Interviewer: The target is a two-component system response regulator from Rhodopirellula, possibly just one domain of it, and the binder is a nanobody.

Target sequence: MPVVLIVDDEPDIRESVQRWLSSAGMSTGFACDGMDCLAQAAKLCPDLIVMDVLMPRMNGITAIRELRNNDKFATTPILVLSASLADENEAYIAGANQVLAKPYQGRQLIQVVQQLLLDETRLSDGKAIST

Starting nanobody: EVQLVESGGGVVQPGRSLRLSCAASGFTFRFFFMHWVRQAPGKGLEWIGYIGSGGNTKYNPSLKSLVTISRDDSTNTLYLQMNSLRAEDTAIYYCAKRGGGGFRPGNVGYLHYWGKGTLVTVSS

Structure prediction before any mutation:
């Protein structure tokens, strides 16, 4: 059962994302901002992180950079949820694997999360194409 | 299985334009960033740019004025438009997709899925 860390400062959003991902057979944990994300990721060792961009104290893009500087999370898939396409390039450059624009449907979230989890499995099987 | 198939390469005269295509399958294309990379004879891999799921692009600064990346999510097709081609643009052109790991723009080592490539030869 995949473990997904949900990082969002809005409790209602965290609960909604949790319900969608749980309905797709995933276990979830929560973090309320970018600093909490770093602490919770170390505890949970999640298979994937769903990250909101706009959060108090430490925004999602800064949190992504911190995660990628840590070898433990260098390959963990990160999906960013963003209110604006203006953040898409910055999030991707920081290390996010994909960006899903708000508003999104629960089905879209599940599809992207499932594909990212599948890609990670294939890399661990050594099927990535070398250059 | 992720599959990427490039097409549209061939012999073109200097100064002409060319559009390459990449047919994608095995994943939900519209949600994923896609990349173009090229390799000139005897040279290393050179990252060209990417296009995101929202249509935002980023280009290698040395190629920015020569190329345009676009996508058609209804046909799962990635495009590379090249203008004012020169002999030094002779290369194999690849489309590529990132896997589940980290990413640094310009570093092709983070691109895990590649097509076979399509050869563009610019010669008079």
């Amino acid at each position: 059962m995949p473990v997904v860390l949900i990082v969002d400062d809005e409790p209602d959003i965290r609960e909604s994302v949790q319900r969608w991902l749980s309905s797709a057979g995933m276990s979830t944990g929560f973090a309320c901002d970018g600093m909490d994300c770093l602490a919770q990721a170390a505890k949970l060792c999640p298979d994937l992180i769903v990250m909101d961009v706009l959060m108090p104290r430490m925004n999602g893009i800064t949190a992504i950079r911190e995660l990628r500087n840590n070898d433990k999370f260098a390959t963990t898939p990160i999906l960013v949820l963003s209110a604006s396409l203006a953040d898409e390039n910055e999030a991707y450059i920081a290390g996010a694997n994909q960006v899903l624009a708000k508003p999104y449907q629960g089905r879209q979230l599940i599809q992207v999360v499932q594909q990212l989890l599948l890609d990670e499995t294939r890399l661990s099987d050594g099927k990535a194409i070398s250059t | 299985e992720v599959q990427l198939v490039e097409s549209g390469g061939g012999v073109v005269q200097p100064g002409r334009s060319l559009r390459l295509s990449c047919a994608a399958s095995g994943f939900t294309f519209r949600f994923f960033f896609m990349h173009w990379v090229r390799q000139a004879p005897g040279k290393g891999l050179e990252w060209i740019g990417y296009i995101g799921s929202g249509g935002n692009t980023k280009y290698n600064p040395s190629l920015k004025s020569l190329v345009t990346i676009s996508r058609d999510d209804s046909t799962n097709t990635l495009y590379l438009q090249m203008n004012s081609l020169r002999a030094e643009d002779t290369a194999i052109y690849y489309c590529a997709k990132r896997g589940g790991g980290g990413f640094r723009p310009g570093n092709v080592g983070y691109l895990h899925y590649w097509g076979k490539g399509t050869l563009v030869t610019v010669s008079s």

Where is the site?

Designer: It spans the target's helical residues around E88 to I93 and Q108 to L116, a strand at Q98 and V99, and nearby loops. Both chains are numbered sequentially, without an antibody scheme. All structures and effects here are computed predictions, with no binding measurements behind them.

Interviewer: What does F31Y do? In the binder's CDR1, F31 rests against target Q108, Q111 and V112.

Designer: It is predicted to stabilize the complex, and this mutant becomes the working design. Y31 still packs on Q108 and V112, while binder G102 loses a backbone hydrogen bond to target A74. These contacts don't explain the gain.

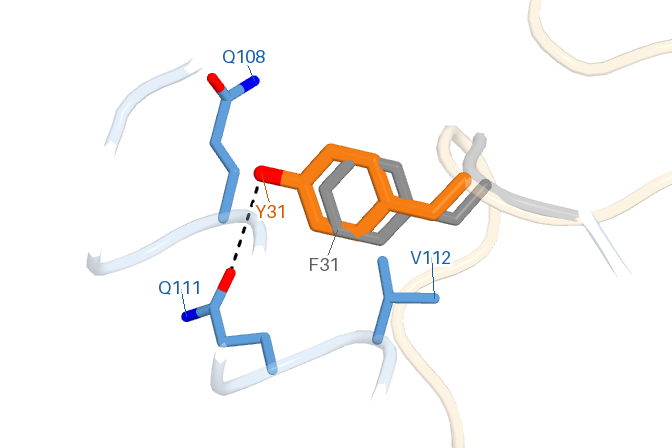
F31Y, with the old side chain gray, the new one orange, and target Q108, Q111 and V112 blue. Throughout, dashed lines are the polar contacts of just the one model drawn; the description keeps to bonds found in a majority of the models.

Interviewer: And Y31S, removing the ring that lies on target Q108 and V112?

Designer: That mutant is predicted to bind far worse. No reliable pose emerges, but serine is probably too small to cover the helix surface as either aromatic ring does.

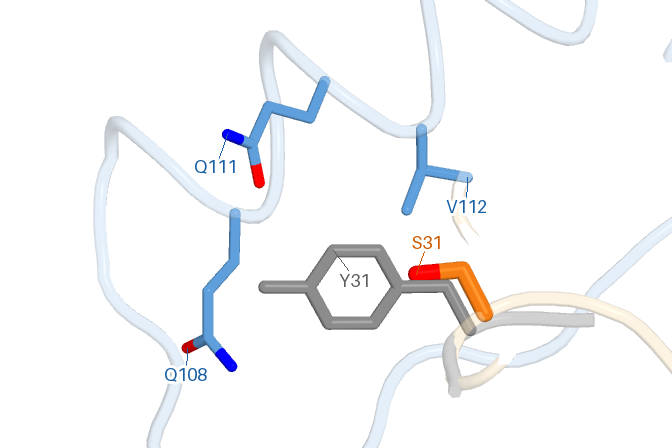
Y31S laid onto the earlier design's pose, beside target Q108, Q111 and V112.

Interviewer: Take H35F/R98W/G101M. Binder H35 packs against and hydrogen-bonds to target Y92. R98 contacts target Y92 and N97 and bonds to the backbone of G95 and A96, near the like-charged R68. G101 only grazes that area.

Designer: The predicted effect is strongly negative, and the binder's placement becomes uncertain. Lost hydrogen bonds or added bulk could be responsible, but the mutations can't be judged separately.

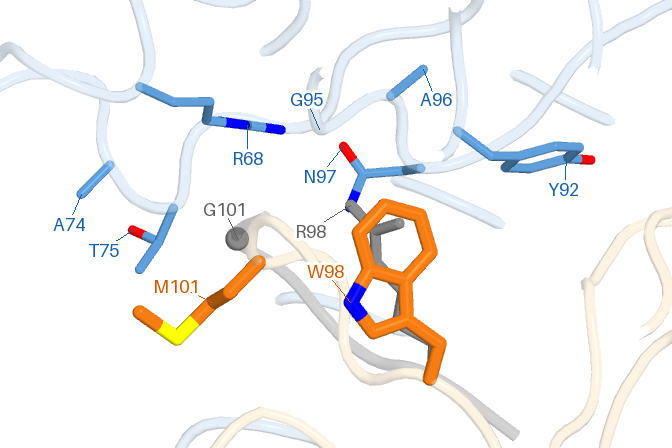
R98W and G101M near target R68, A74, Y92, G95 and N97.

Interviewer: What about G102S, where the CDR3 glycine brushes target R68, A74 and G95?

Designer: It is expected to reduce affinity. There is no dependable pose to inspect, though the loop may need a backbone shape that glycine adopts more easily.

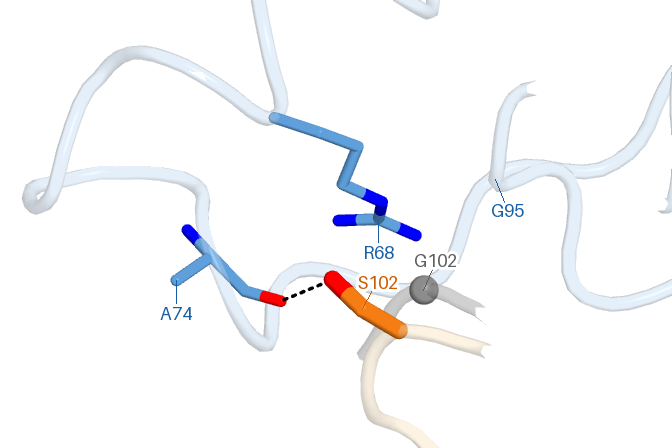
G102S with target R68, A74 and G95.

Interviewer: H35N/Y50E changes two residues that touch target Y92. Y50, in CDR2, also packs on and hydrogen-bonds to target N89.

Designer: The pair is predicted to destabilize the complex greatly, leaving its geometry unresolved. Removing both rings plausibly uncovers Y92, and the new glutamate may be repelled by target E88.

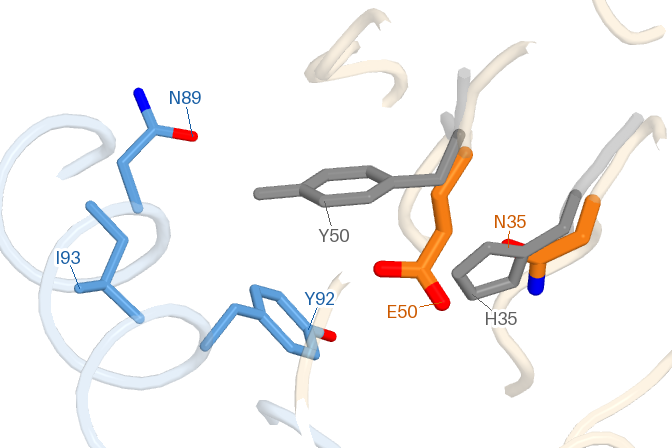
H35N/Y50E beside target N89, Y92 and I93.

Interviewer: How does Y31T/F103N/G109L fare? Y31 covers target Q108 and V112. In CDR3, F103 leans on target Y92, and G109 has no consistent partner.

Designer: It is predicted to bind much worse, with no trustworthy placement. Losing aromatic packing on two patches is a likely cause, although the leucine could also contribute.

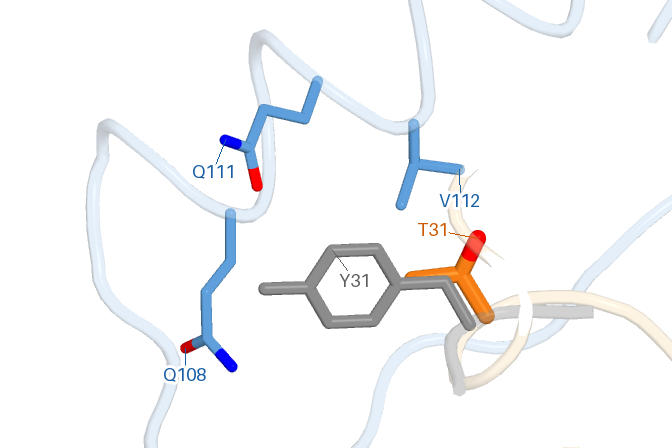
Y31T laid onto the earlier design's pose, with target Q108, Q111 and V112.

Interviewer: And Y50S/T57Q in CDR2? Y50 meets target N89 and Y92, while T57 only skims N89.

Designer: Expected affinity falls sharply, and the new contacts can't be assigned. Both mutants that replace Y50 fare badly, suggesting that its ring matters, but neither changes it alone.

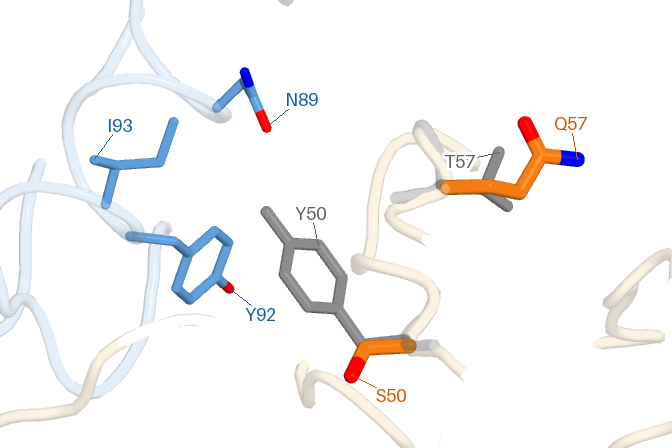
Y50S/T57Q near target N89, Y92 and I93.

Interviewer: S53Y replaces a CDR2 serine that hydrogen-bonds to target E88 and the backbone of V99.

Designer: The modelled interface deteriorates. Y53 reaches target A101 and Q108 instead, and the binder shifts. Its CDR3 gains contacts, but its F33 and G54 lose theirs with E88. The ring seems too large for the serine's polar niche.

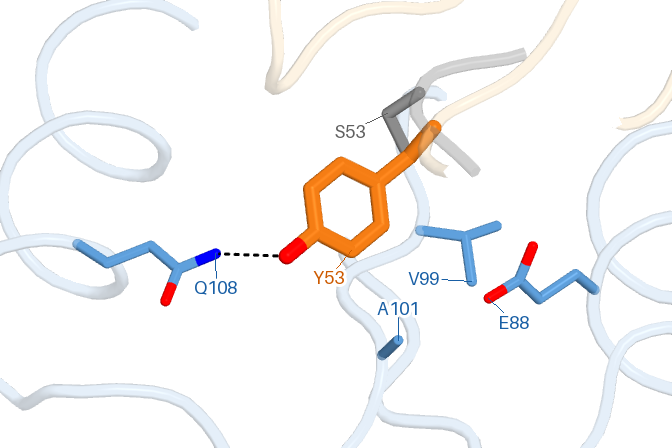
S53Y with target E88, V99, A101 and Q108.

Interviewer: Consider N56S/R98P/H112T. In CDR2, N56 hydrogen-bonds to target E88 and the L85 backbone. In CDR3, R98 lies against target Y92 and N97, near R68, and H112 has no stable contact.

Designer: This is expected to enhance affinity, and all three mutations join the working design. S56 bonds to E88 through both backbone and side chain. T112 packs on target E120 and bonds to its backbone. P98 makes little contact, but binder G100 gains a backbone bond to N97. Relief of repulsion from R68 may help, though this mutant can't apportion the credit.

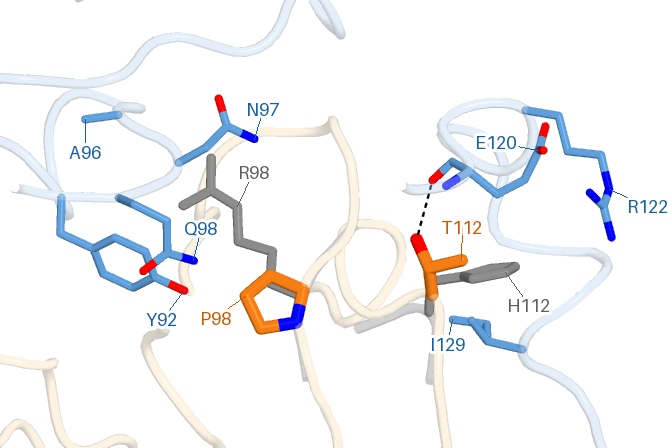
R98P and H112T with target Y92, N97, Q98 and E120.

Interviewer: What of H35L/G109Y? H35 holds target Y92, and G109 lightly touches target L123, S124 and G126.

Designer: The predicted effect is negative. Y109 engages target I129 and T131, but L35 leaves Y92, the pose moves, and binder F27 and F33 lose packing. Contacts at the target's tail apparently don't repay losses at the center.

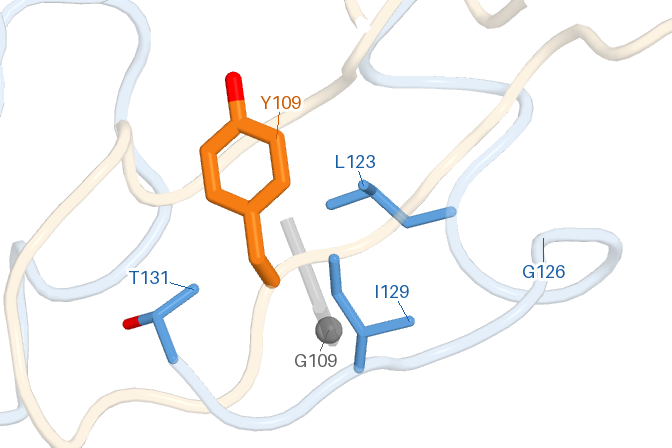
G109Y beside target L123, G126, I129 and T131.

Interviewer: T112H restores histidine where threonine packs on target E120 and bonds to its backbone.

Designer: The reversion is predicted to bind worse. Histidine keeps the packing but lacks the hydrogen bond, which suggests that threonine contributes to the earlier triple mutant's gain.

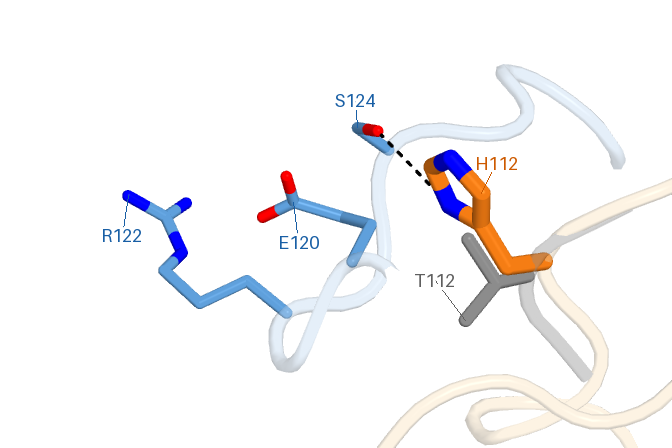
T112H with target E120, R122 and S124.

Interviewer: And P105L, at a CDR3 proline with no lasting target contact in the working design?

Designer: Predicted binding is essentially unchanged, so proline stays. Binder L105 and Y50 now touch target I93, while F103 lets go of it and G101 loses a bond to target N97. The gains and losses may cancel.

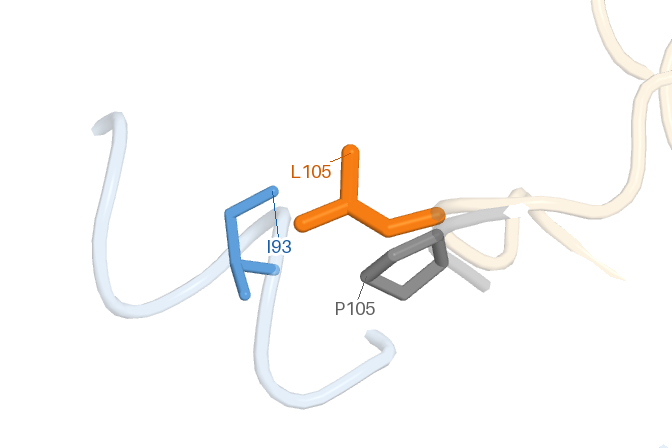
P105L beside target I93.

Interviewer: In F27M/S56T, the CDR1 phenylalanine sits on target Q115 and the serine bonds to target E88. What happens?

Designer: The modelled interface deteriorates badly. M27 finds no steady partner. T56 bonds to E88 and target N89 but lacks serine's backbone bond, and CDR3 loses bonds to target E120. Either the missing ring or threonine's extra methyl could be responsible.

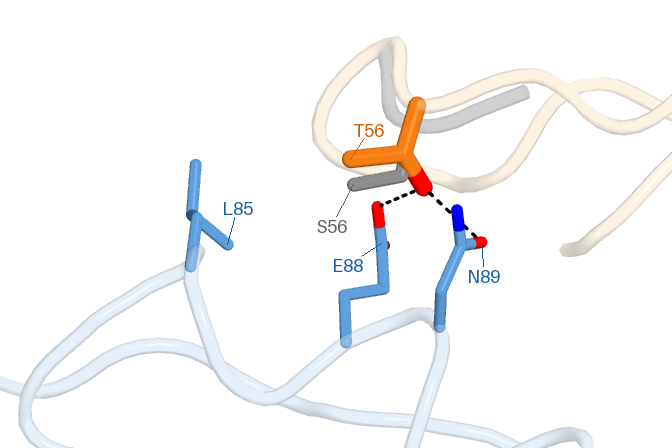
S56T with target L85, E88 and N89.

Interviewer: Y113R changes a CDR3 tyrosine that packs on target D119 and hydrogen-bonds to it and to the E120 backbone.

Designer: It is predicted to destabilize the complex. Despite those acidic neighbors, the arginine ends up near target R122, and binder T112 loses its bond to E120. Charge repulsion probably compounds the loss of tyrosine's contacts.

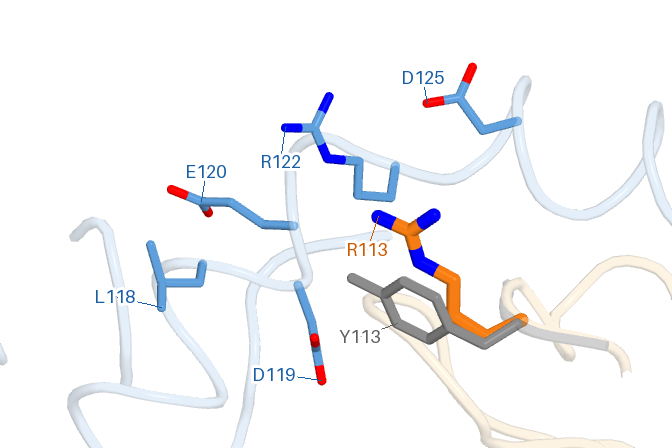
Y113R near target D119, E120 and R122.

Interviewer: What about S56R, given serine's hydrogen bonds to target E88?

Designer: It is expected to reduce affinity. Arginine bonds to the backbone of target L85 and forms no salt bridge with E88. It is probably too long to reproduce serine's close fit.

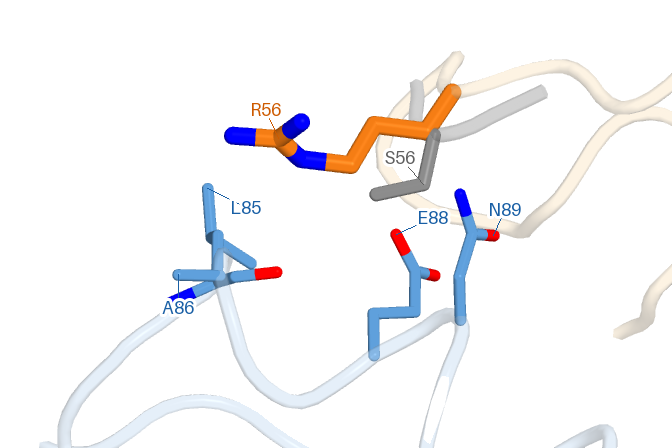
S56R with target L85, A86, E88 and N89.

Interviewer: G100L adds a side chain where the CDR3 backbone bonds to target N97 and E120.

Designer: The predicted effect is negative. Leucine lies against target D119, E120 and L123, but both hydrogen bonds disappear. Glycine likely lets the backbone approach closely enough to make them.

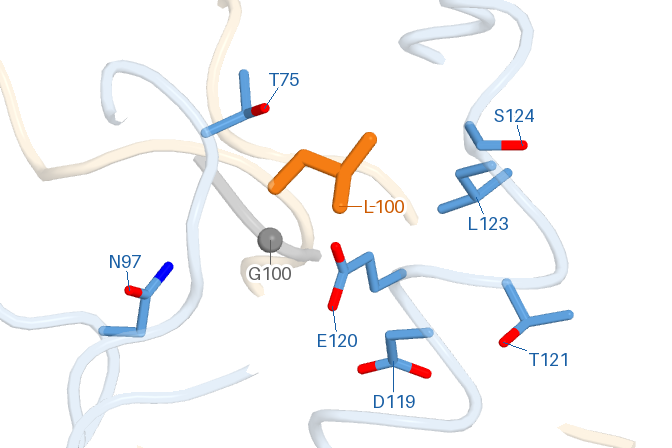
G100L among target N97, D119, E120 and L123.

Interviewer: And P98N/P105L? P98 scarcely reaches target Y92, Q98 and D119, and P105 has no regular partner.

Designer: The modelled interface improves, and both mutations enter the working design. N98 packs on and hydrogen-bonds to Y92, while L105 covers target I93. Binder F33, L45 and Y50 gain packing, though G101 and T112 lose hydrogen bonds. Since P105L alone is neutral, asparagine probably drives the gain, perhaps with leucine's help.

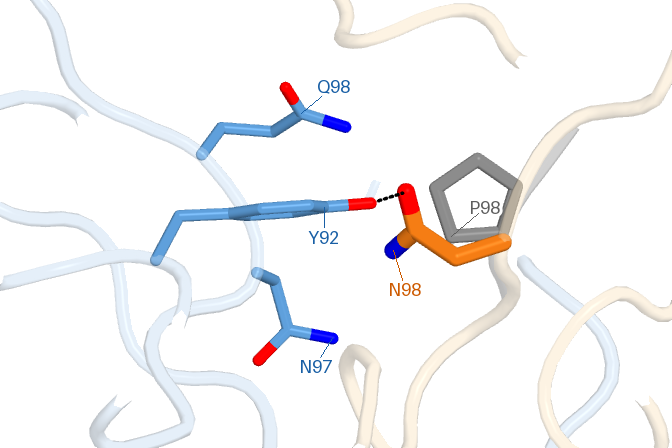
P98N with target Y92, N97 and Q98.

Interviewer: Y31F removes the hydroxyl from the ring on target Q108 and V112. What follows?

Designer: Expected affinity is about the same, so tyrosine remains. F31 touches target L100, Q108, Q111 and V112, and its backbone bonds to target Q98. In this background, the ring seems to matter more than the hydroxyl.

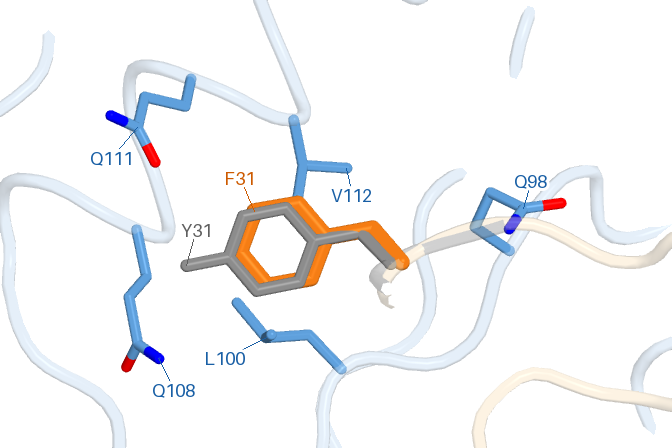
Y31F beside target Q98, L100, Q108, Q111 and V112.

Interviewer: Which design comes out best overall?

Designer: The one carrying F31Y/N56S/R98N/P105L/H112T. It is predicted to bind far better than the start, with moderate confidence in the modelled interface.

Its sequence: EVQLVESGGGVVQPGRSLRLSCAASGFTFRYFFMHWVRQAPGKGLEWIGYIGSGGSTKYNPSLKSLVTISRDDSTNTLYLQMNSLRAEDTAIYYCAKNGGGGFRLGNVGYLTYWGKGTLVTVSS

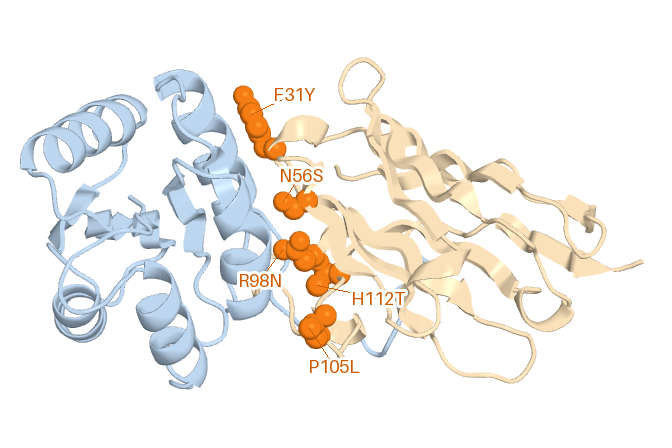
The whole final complex, with the target pale blue, the binder pale orange, and side chains that differ from the start as orange spheres.

Interviewer: So what does this target want from a binder?

Designer: The predictions favor surrounding target Y92 with rings and hydrogen-bond partners, here binder F33, H35, Y50, N98 and F103. Along the target's Q108 to L116 helix, they favor CDR1 aromatics: F27, F32, and tyrosine or phenylalanine at 31. Target E88 suits small polar side chains, the serines at binder 53 and 56. At target D119 and E120, the best design uses a salt bridge from K97, packing from T112 and hydrogen bonds from Y113.

They also favor keeping glycine at binder 100 and 102, while 105 accepts proline or leucine. They argue against stripping interface rings, putting bulk at 53 or 56, and placing arginine at 56 or 113 merely because an acidic target residue is nearby.